Q: The target is small ribosomal subunit protein uS19c, from Pentapetalae.

Target sequence: MTRSLKKNPFVANHLLRKINKLNTKAEKDIIITWSRASTIIPTMIGHTIAIHNGKEHLPIYITDRMVGHKLGEFSPTLNFRGHAKNDNRSRR

Starting nanobody sequence: QLQLVESGGGLVQAGGSMRLSCAASGSIGGYWIGWHRQAPGKQRELVAAILDDRRGYDDSVKGRFTISRDNTKNTVYLQMNSLKVEDTAVYYCARGRIIYGGYDYWGQGTQVTVSS

The predicted pose of the binder on its target:
């Protein structure tokens, strides 16, 4: 049984508060969060957000092209990162 | 080959203060530098980070911990005030780049133990 196929963007409340506070003060402090499921919204552009990937927090810089994607898309889990590191490091 | 060496850890009473140092053998400018901690049985977590003039803190330490750097000494500091027993952990510093999404160097860690 499926509720709705339309997506409602999810942004964790603590992340919204931190972004809004920084924008009100025109500050670009680093935001540390665990919320991989939060959708990137325009008010986040220009901020640096550190996202946990199951092992450690990794920083991402938010650009306009990222809006609409989830934060976790830019901080892959260790299983995926491990394969990519082994296969392609020497060629890049 | 960059080396990161943590120092300043030890035993401290709750309510006390301690400063950790992370000395780098090379440049830290333009790099993401983070202080991480891992308590037994818990995930490693980032507690404070610095990138150029920007700093960030996990909610559990905000207002109590301060990250800073001295580029002339290639050293990053973590000033820890109002320490609590739950701050007990091995503390690591790490360097990385935002674009590549990883840390290229980790220190070996320094133990901080907060006694009640």
């Amino acid at each position: 049984m499926t509720r709705s196929l339309k997506k409602n963007p999810f942004v964790a409340n603590h992340l919204l508060r931190k972004i809004n506070k920084l924008n009100t003060k025109a500050e670009k402090d680093i935001i540390i969060t665990w919320s991989r499921a939060s959708t990137i919204i325009p008010t986040m552009i220009g901020h640096t957000i550190a996202i946990h990937n199951g092992k450690e927090h990794l920083p991402i810089y938010i650009t306009d092209r990222m809006v609409g994607h989830k934060l976790g898309e830019f901080s892959p889990t260790l299983n995926f990162r491990g394969h990519a590191k082994n296969d392609n490091r020497s060629r890049r | 080959q960059l080396q990161l060496v943590e120092s300043g850890g030890g035993l401290v009473q709750a309510g006390g203060s301690m400063r950790l140092s992370c000395a780098a053998s090379g440049s830290i400018g333009g790099y993401w530098i983070g202080w991480h901690r891992q308590a037994p049985g818990k995930q490693r977590e980032l507690v404070a980070a610095i990138l150029d003039d920007r700093r960030g803190y996990d909610d559990s330490v905000k207002g109590r911990f301060t990250i800073s750097r001295d580029n002339t000494k290639n050293t990053v500091y973590l000033q820890m005030n109002s320490l609590k027993v739950e701050d007990t952990a091995v503390y690591y510093c790490a360097r990385g780049r935002i674009i590549y999404g990883g840390y290229d160097y980790w220190g070996q860690g320094t133990q901080v133990t907060v006694s009640s």

A: The structures and binding outcomes here are all computed predictions, with no measurements behind them.

Q: With each chain numbered sequentially, the first replacement is Gly102→Tyr in the binder's CDR3, where glycine just grazes target Leu58. How does this variant rank against the starting design?

A: Above it in predicted binding, so it becomes the incumbent, the design that subsequent replacements build on. Tyr102 rests against target Asn86, probably because its ring reaches surface that glycine cannot.

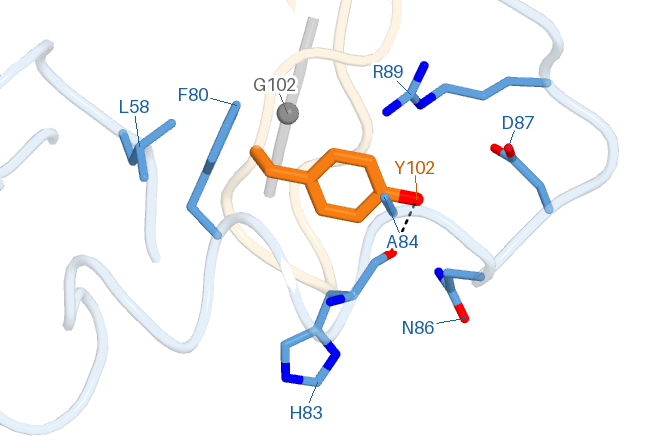
Gly102→Tyr, with the old residue gray, the new one orange, and target residues, including Leu58 and Asn86, blue. In every panel, a dashed line is a polar contact in that particular model; the discussion ignores those that don't recur across predictions.

Q: In CDR2, Arg55 shares a backbone hydrogen bond with target Ile30, and Tyr57 brushes target Ile30 and Ile32. Does Arg55→Glu with Tyr57→Phe weaken or strengthen binding?

A: Neither; predicted binding is steady, and the incumbent stays. Glu55 keeps the bond and Phe57 still brushes Ile32, though binder Arg54 loses contact with Ile30. The charge reversal is probably tolerated because position 55 bonds through its main chain.

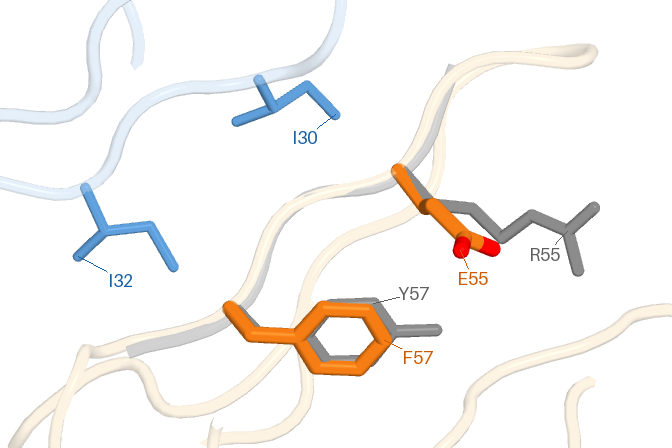
Arg55→Glu and Tyr57→Phe beside target Ile30 and Ile32.

Q: Trp32 in CDR1 lies against target Ile30, Thr48, Ala50 and Pro59, while Tyr100 in CDR3 has no lasting contact. What do Trp32→Phe and Tyr100→Gln do to the grip?

A: They greatly strengthen the predicted grip, and both enter the incumbent. Phe32 keeps all those partners except Ala50. Binder Asp58 gains a hydrogen bond to target Trp34, and binder Tyr103 trades target Glu56 for Pro59. The smaller ring may let the surfaces settle together, but this pair alone cannot assign credit.

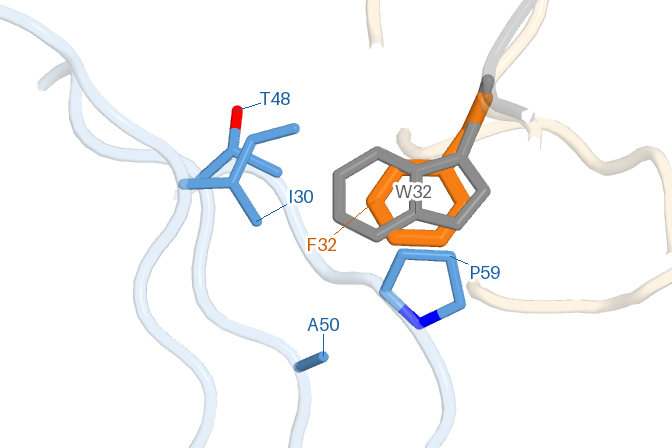
Trp32→Phe among target Ile30, Thr48, Ala50 and Pro59.

Q: Would Ile50→Trp, at a CDR2 position that only skims target Ile30, disrupt binding?

A: No, modelled binding looks undisturbed, and the incumbent stands. Tryptophan also just skims Ile30, so its bulk seems to add no useful packing. Binder Asp58 loses its hydrogen bond to target Trp34 without evident cost.

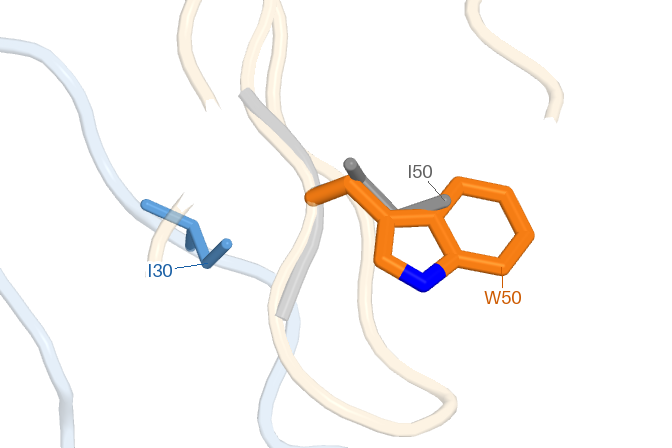
Ile50→Trp near target Ile30.

Q: Gly56 in CDR2 lightly touches target Ile30 and Ile32, and binder Tyr102 now grazes target Leu58 and Pro59. Where does Gly56→Phe with Tyr102→His rank?

A: Far below the incumbent in predicted binding. No reliable bound arrangement emerges, so the new contacts are unknown. A ring at 56 might crowd the target or strain a backbone shape that needs glycine, but His102 could also contribute.

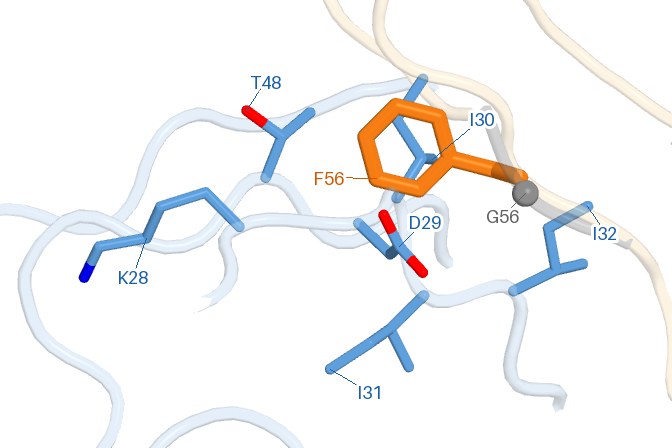
Gly56→Phe laid onto the incumbent's pose, near target Ile30, Ile31 and Ile32.

Q: Binder Phe32 contacts target Ile30, Thr48 and Pro59. Ile98 in CDR3 nestles against target Thr48, Pro59 and Tyr61, sharing a backbone hydrogen bond with the last. Does Phe32→Tyr with Ile98→Gln weaken or strengthen binding?

A: It sharply weakens predicted binding. Tyr32 loses Thr48, while Gln98 hydrogen-bonds to that threonine and keeps both Tyr61 contacts but loses Pro59. Both replacements put polar groups on a largely hydrophobic patch, where shedding water may cost more than a new bond repays.

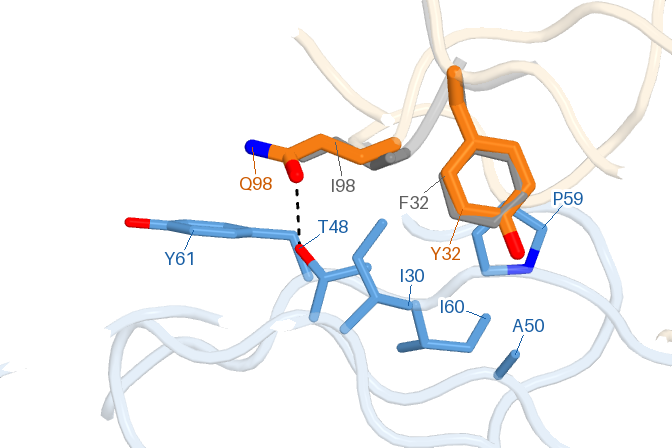
Ile98→Gln and Phe32→Tyr with target Ile30, Thr48, Pro59 and Tyr61.

Q: How does the grip respond to Arg55→Thr with Tyr102→Gly, given the arginine's backbone bond to target Ile30 and the tyrosine's light touch on target Leu58 and Pro59?

A: The computed grip is essentially unchanged, so the incumbent remains. Thr55 keeps the bond and Gly102 grazes Leu58. Binder Ile98 picks up target Ile60, and binder Tyr103 regains target Glu56, which may offset the missing ring. The benefit of Tyr102 seems to depend on its surroundings.

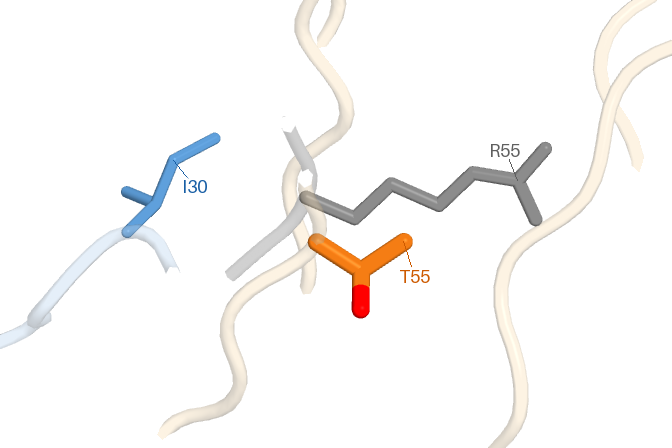
Arg55→Thr beside target Ile30.

Q: Binder Phe32 sits against target Ile30, Thr48 and Pro59, and Arg54 in CDR2 leans on target Lys28. Would Phe32→Gly with Arg54→Asn disrupt binding?

A: Yes, predicted binding is severely disrupted, and the binder cannot be placed with confidence. Removing the ring plausibly leaves a hollow in the interface, though its effect cannot be separated from that of shortening residue 54.

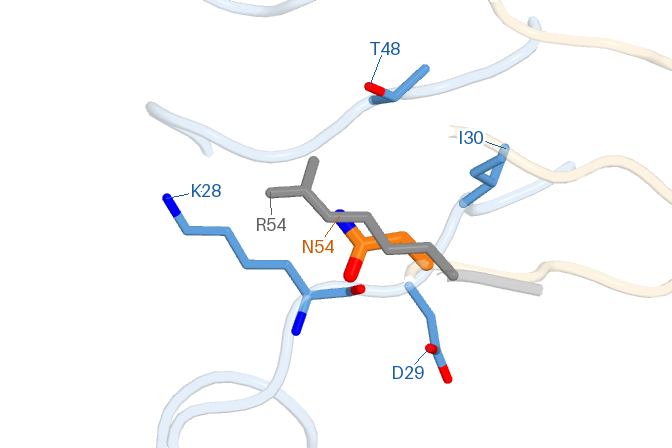
Arg54→Asn with target Lys28, Asp29, Ile30 and Thr48.

Q: Arg97 in CDR3 hardly reaches target Pro59. How should Arg97→Tyr be ranked against the incumbent?

A: Above it, by prediction, making this variant the new incumbent. Tyr97 has the same marginal contact, so its own interactions do not explain the gain. Binder Tyr102 now lies against target Arg81, suggesting an indirect effect on the loop's shape.

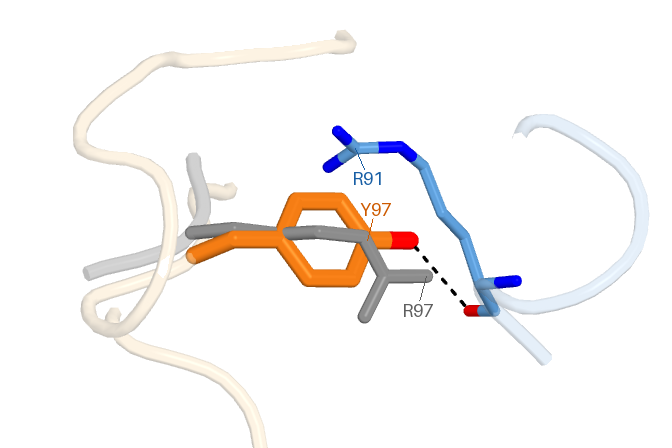
Arg97→Tyr with target Arg91.

Q: Binder Arg55 still bonds to the backbone of target Ile30, and binder Tyr97 skims target Pro59. Does Arg55→Thr with Tyr97→Asn weaken or strengthen binding?

A: It weakens modelled binding. Thr55 keeps its bond and adds a backbone hydrogen bond to target Asp29, while Asn97 still skims Pro59. Binder Phe32 and Arg54 gain target Thr48 and Asp29 respectively, but binder Ile99 loses target Tyr61. Asparagine may support CDR3 less well than tyrosine.

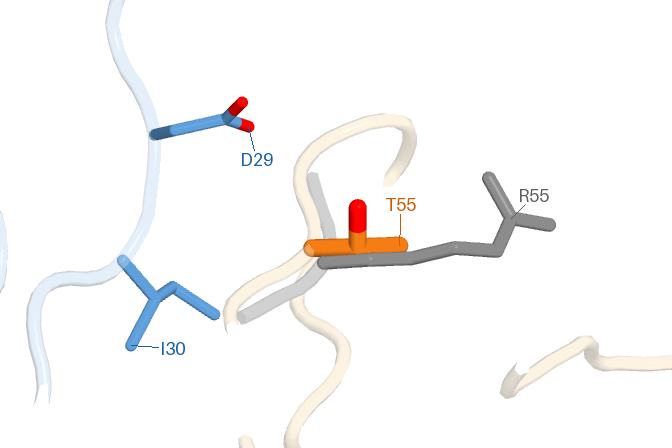
Arg55→Thr beside target Asp29 and Ile30.

Q: Does Arg55→Thr alone, at that same backbone contact with target Ile30, loosen or tighten the grip?

A: Neither; the expected grip is about the same, and the incumbent keeps arginine. The backbone bond persists, although binder Tyr102 loses target Arg81. This points to Tyr97→Asn as the likely liability in the previous pair.

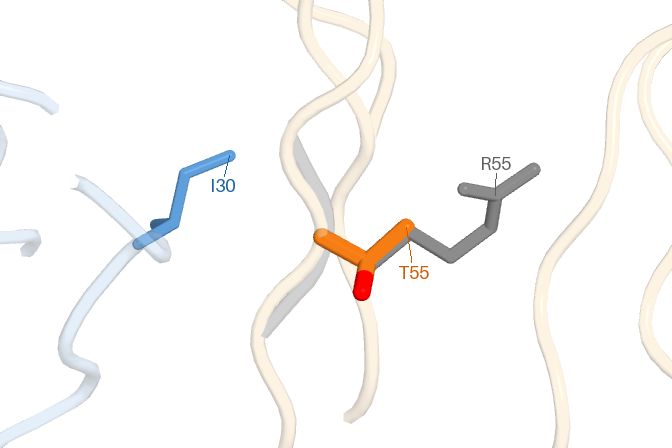
Arg55→Thr next to target Ile30.

Q: Ala49 in CDR2 tucks against target Ile30. Would Ala49→Tyr disrupt binding?

A: Yes, predicted binding falls steeply, with no dependable model of the complex. The space that holds alanine's methyl group is probably too tight for an aromatic ring.

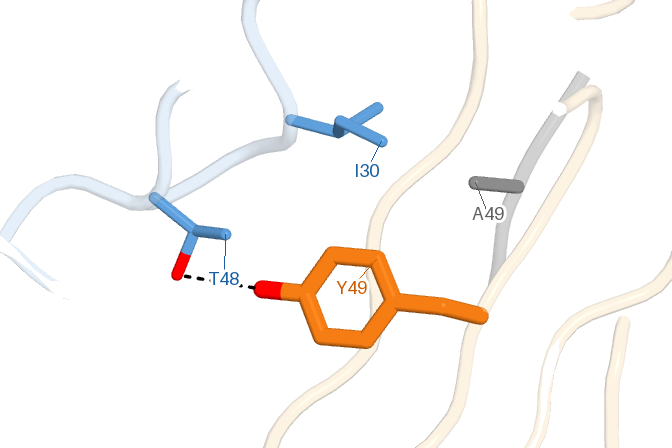
Ala49→Tyr near target Ile30 and Thr48.

Q: And where does Ala49→Lys rank, changing the same methyl group against target Ile30?

A: Far below the incumbent in the predictions, again without a trustworthy bound position. Lysine is flexible, but long and charged beside a hydrophobic partner. Together, the two variants suggest that this site needs a small side chain.

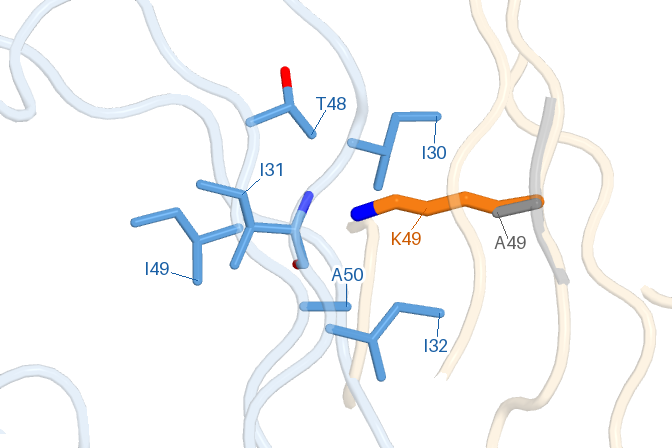
Ala49→Lys laid onto the incumbent's pose, near target Ile30, Ile32 and Thr48.

Q: Binder Ile98 fits against target Thr48, Pro59 and Tyr61, and binder Tyr102 now rests on target Phe80 and Arg81. Does Ile98→Tyr with Tyr102→Trp weaken or strengthen binding?

A: It greatly weakens computed binding. Tyr98 retains the packing and backbone bond with Tyr61 but loses Thr48 and Pro59. Trp102 leaves both its partners and only grazes target Leu58. The larger rings may fit poorly, and either could be responsible.

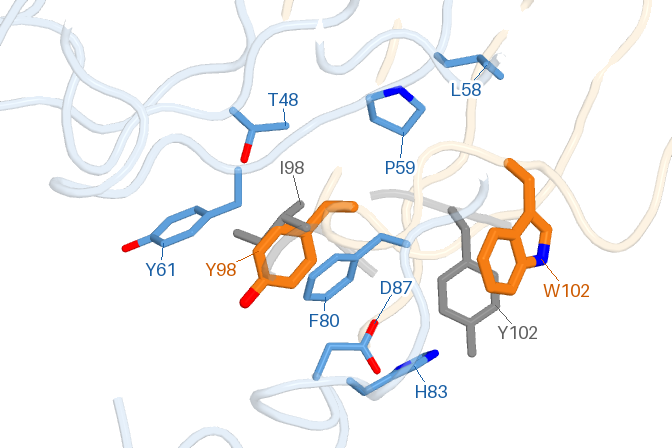
Ile98→Tyr and Tyr102→Trp with target Thr48, Leu58, Pro59, Tyr61 and Phe80.

Q: Binder Phe32 currently presses on target Ile30 and Pro59. What does the reversal Phe32→Trp do to the grip?

A: It weakens the predicted grip. Tryptophan adds target Thr48 and Ala50, and binder Arg54 gains target Ile30, but binder framework residue Gln43 stops packing against target Gly54. The bigger ring touches more yet may shift the binder unfavorably. This supports a role for Phe32 in the earlier paired gain.

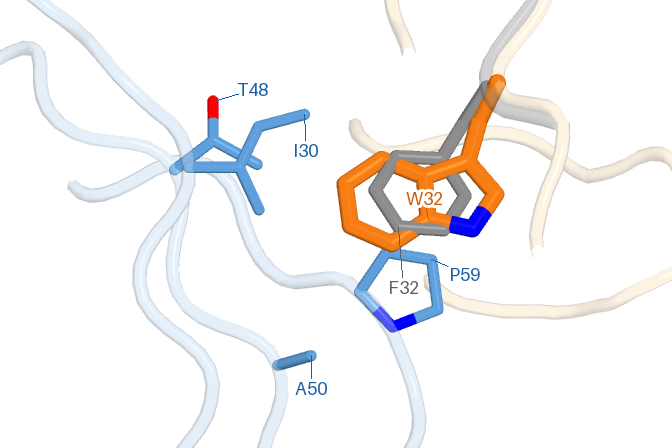
Phe32→Trp among target Ile30, Thr48, Ala50 and Pro59.

Q: Tyr103 in CDR3 lies across target His57, Leu58 and Pro59 and hydrogen-bonds to the His57 backbone. Would Tyr103→Ala disrupt binding?

A: Yes, the predicted loss is large. Ala103 manages only a faint touch on Leu58, and binder Gln43 again loses its packing against target Gly54. Tyrosine probably anchors the loop to this strand through its ring and hydroxyl, both of which alanine lacks.

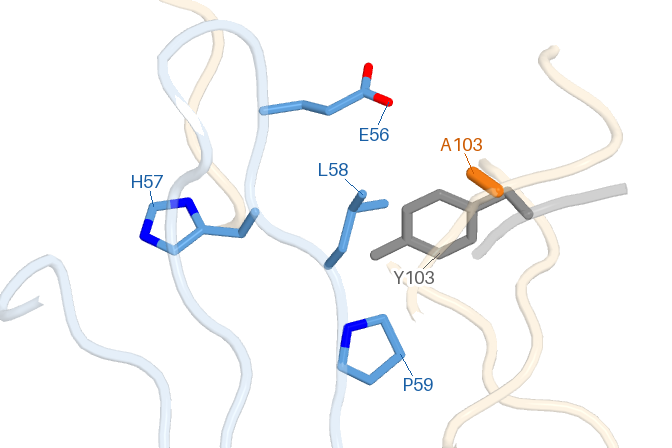
Tyr103→Ala beside target Glu56, His57, Leu58 and Pro59.

Q: Binder Tyr57 only brushes target Ile30 and Ile32. How does Tyr57→Asn rank?

A: Level with the incumbent in predicted binding, so it is not adopted. Asn57 brushes the same pair, while binder Phe32 gains target Thr48 and binder Asp58 gains target Ile32. As with phenylalanine here, the tolerance suggests a peripheral side chain.

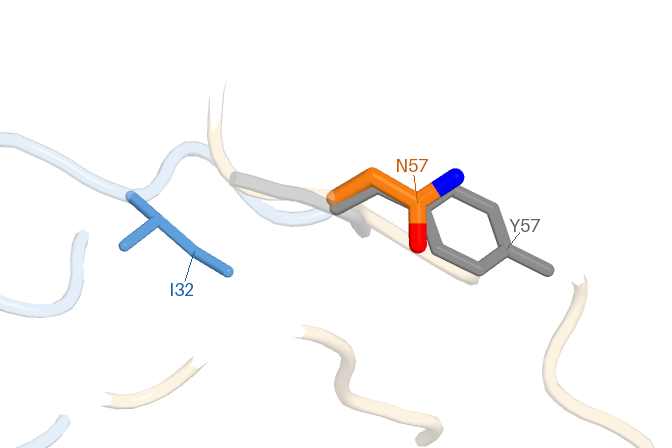
Tyr57→Asn near target Ile32.

Q: Which design is best overall?

A: The incumbent carrying Trp32→Phe, Arg97→Tyr, Tyr100→Gln and Gly102→Tyr. It is predicted to bind far better than the start, with a confidently modelled interface.

Its sequence: QLQLVESGGGLVQAGGSMRLSCAASGSIGGYFIGWHRQAPGKQRELVAAILDDRRGYDDSVKGRFTISRDNTKNTVYLQMNSLKVEDTAVYYCARGYIIQGYYDYWGQGTQVTVSS

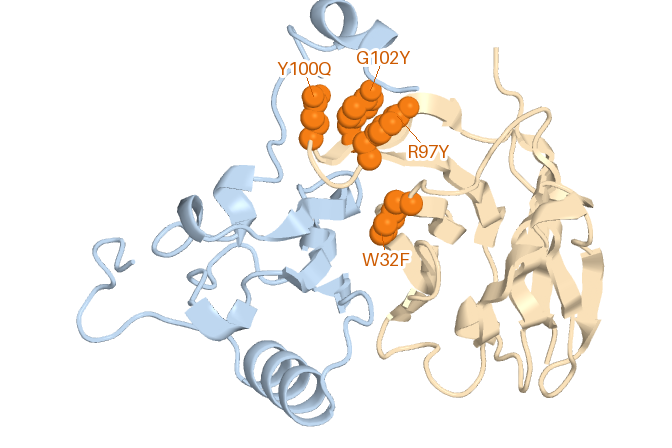
The final complex, with the target pale blue, the binder pale orange and side chains that differ from the start as orange spheres.

Q: What does this target want from a binder?

A: The predictions favor closely fitted hydrophobic side chains around target Ile30 and the strand from His57 to Tyr61. On the binder, that means phenylalanine over tryptophan at 32, a small alanine at 49 and tyrosine at 103. Isoleucine appears preferred at 98, though that evidence comes from paired replacements. Tyr97 seems to help indirectly, Tyr102 helps in some settings, and Gln100 has no isolated benefit.

Around this core, binder framework residues 43 to 46 meet target Ile32, Trp34 and the stretch from His52 to His57. Binder Arg44 and Asp59 form modelled salt bridges with target Glu56 and Lys18 respectively, though no variant probes them. Binder positions 50, 55 and 57 tolerate the replacements tried, with 55 contributing through its backbone.

The predictions argue against enlarging residue 49 or stripping the ring from 103 and, less certainly, against bulk at 56, glycine or tyrosine at 32, and polar or aromatic side chains at 98. They favor a good fit over simply touching more of the target.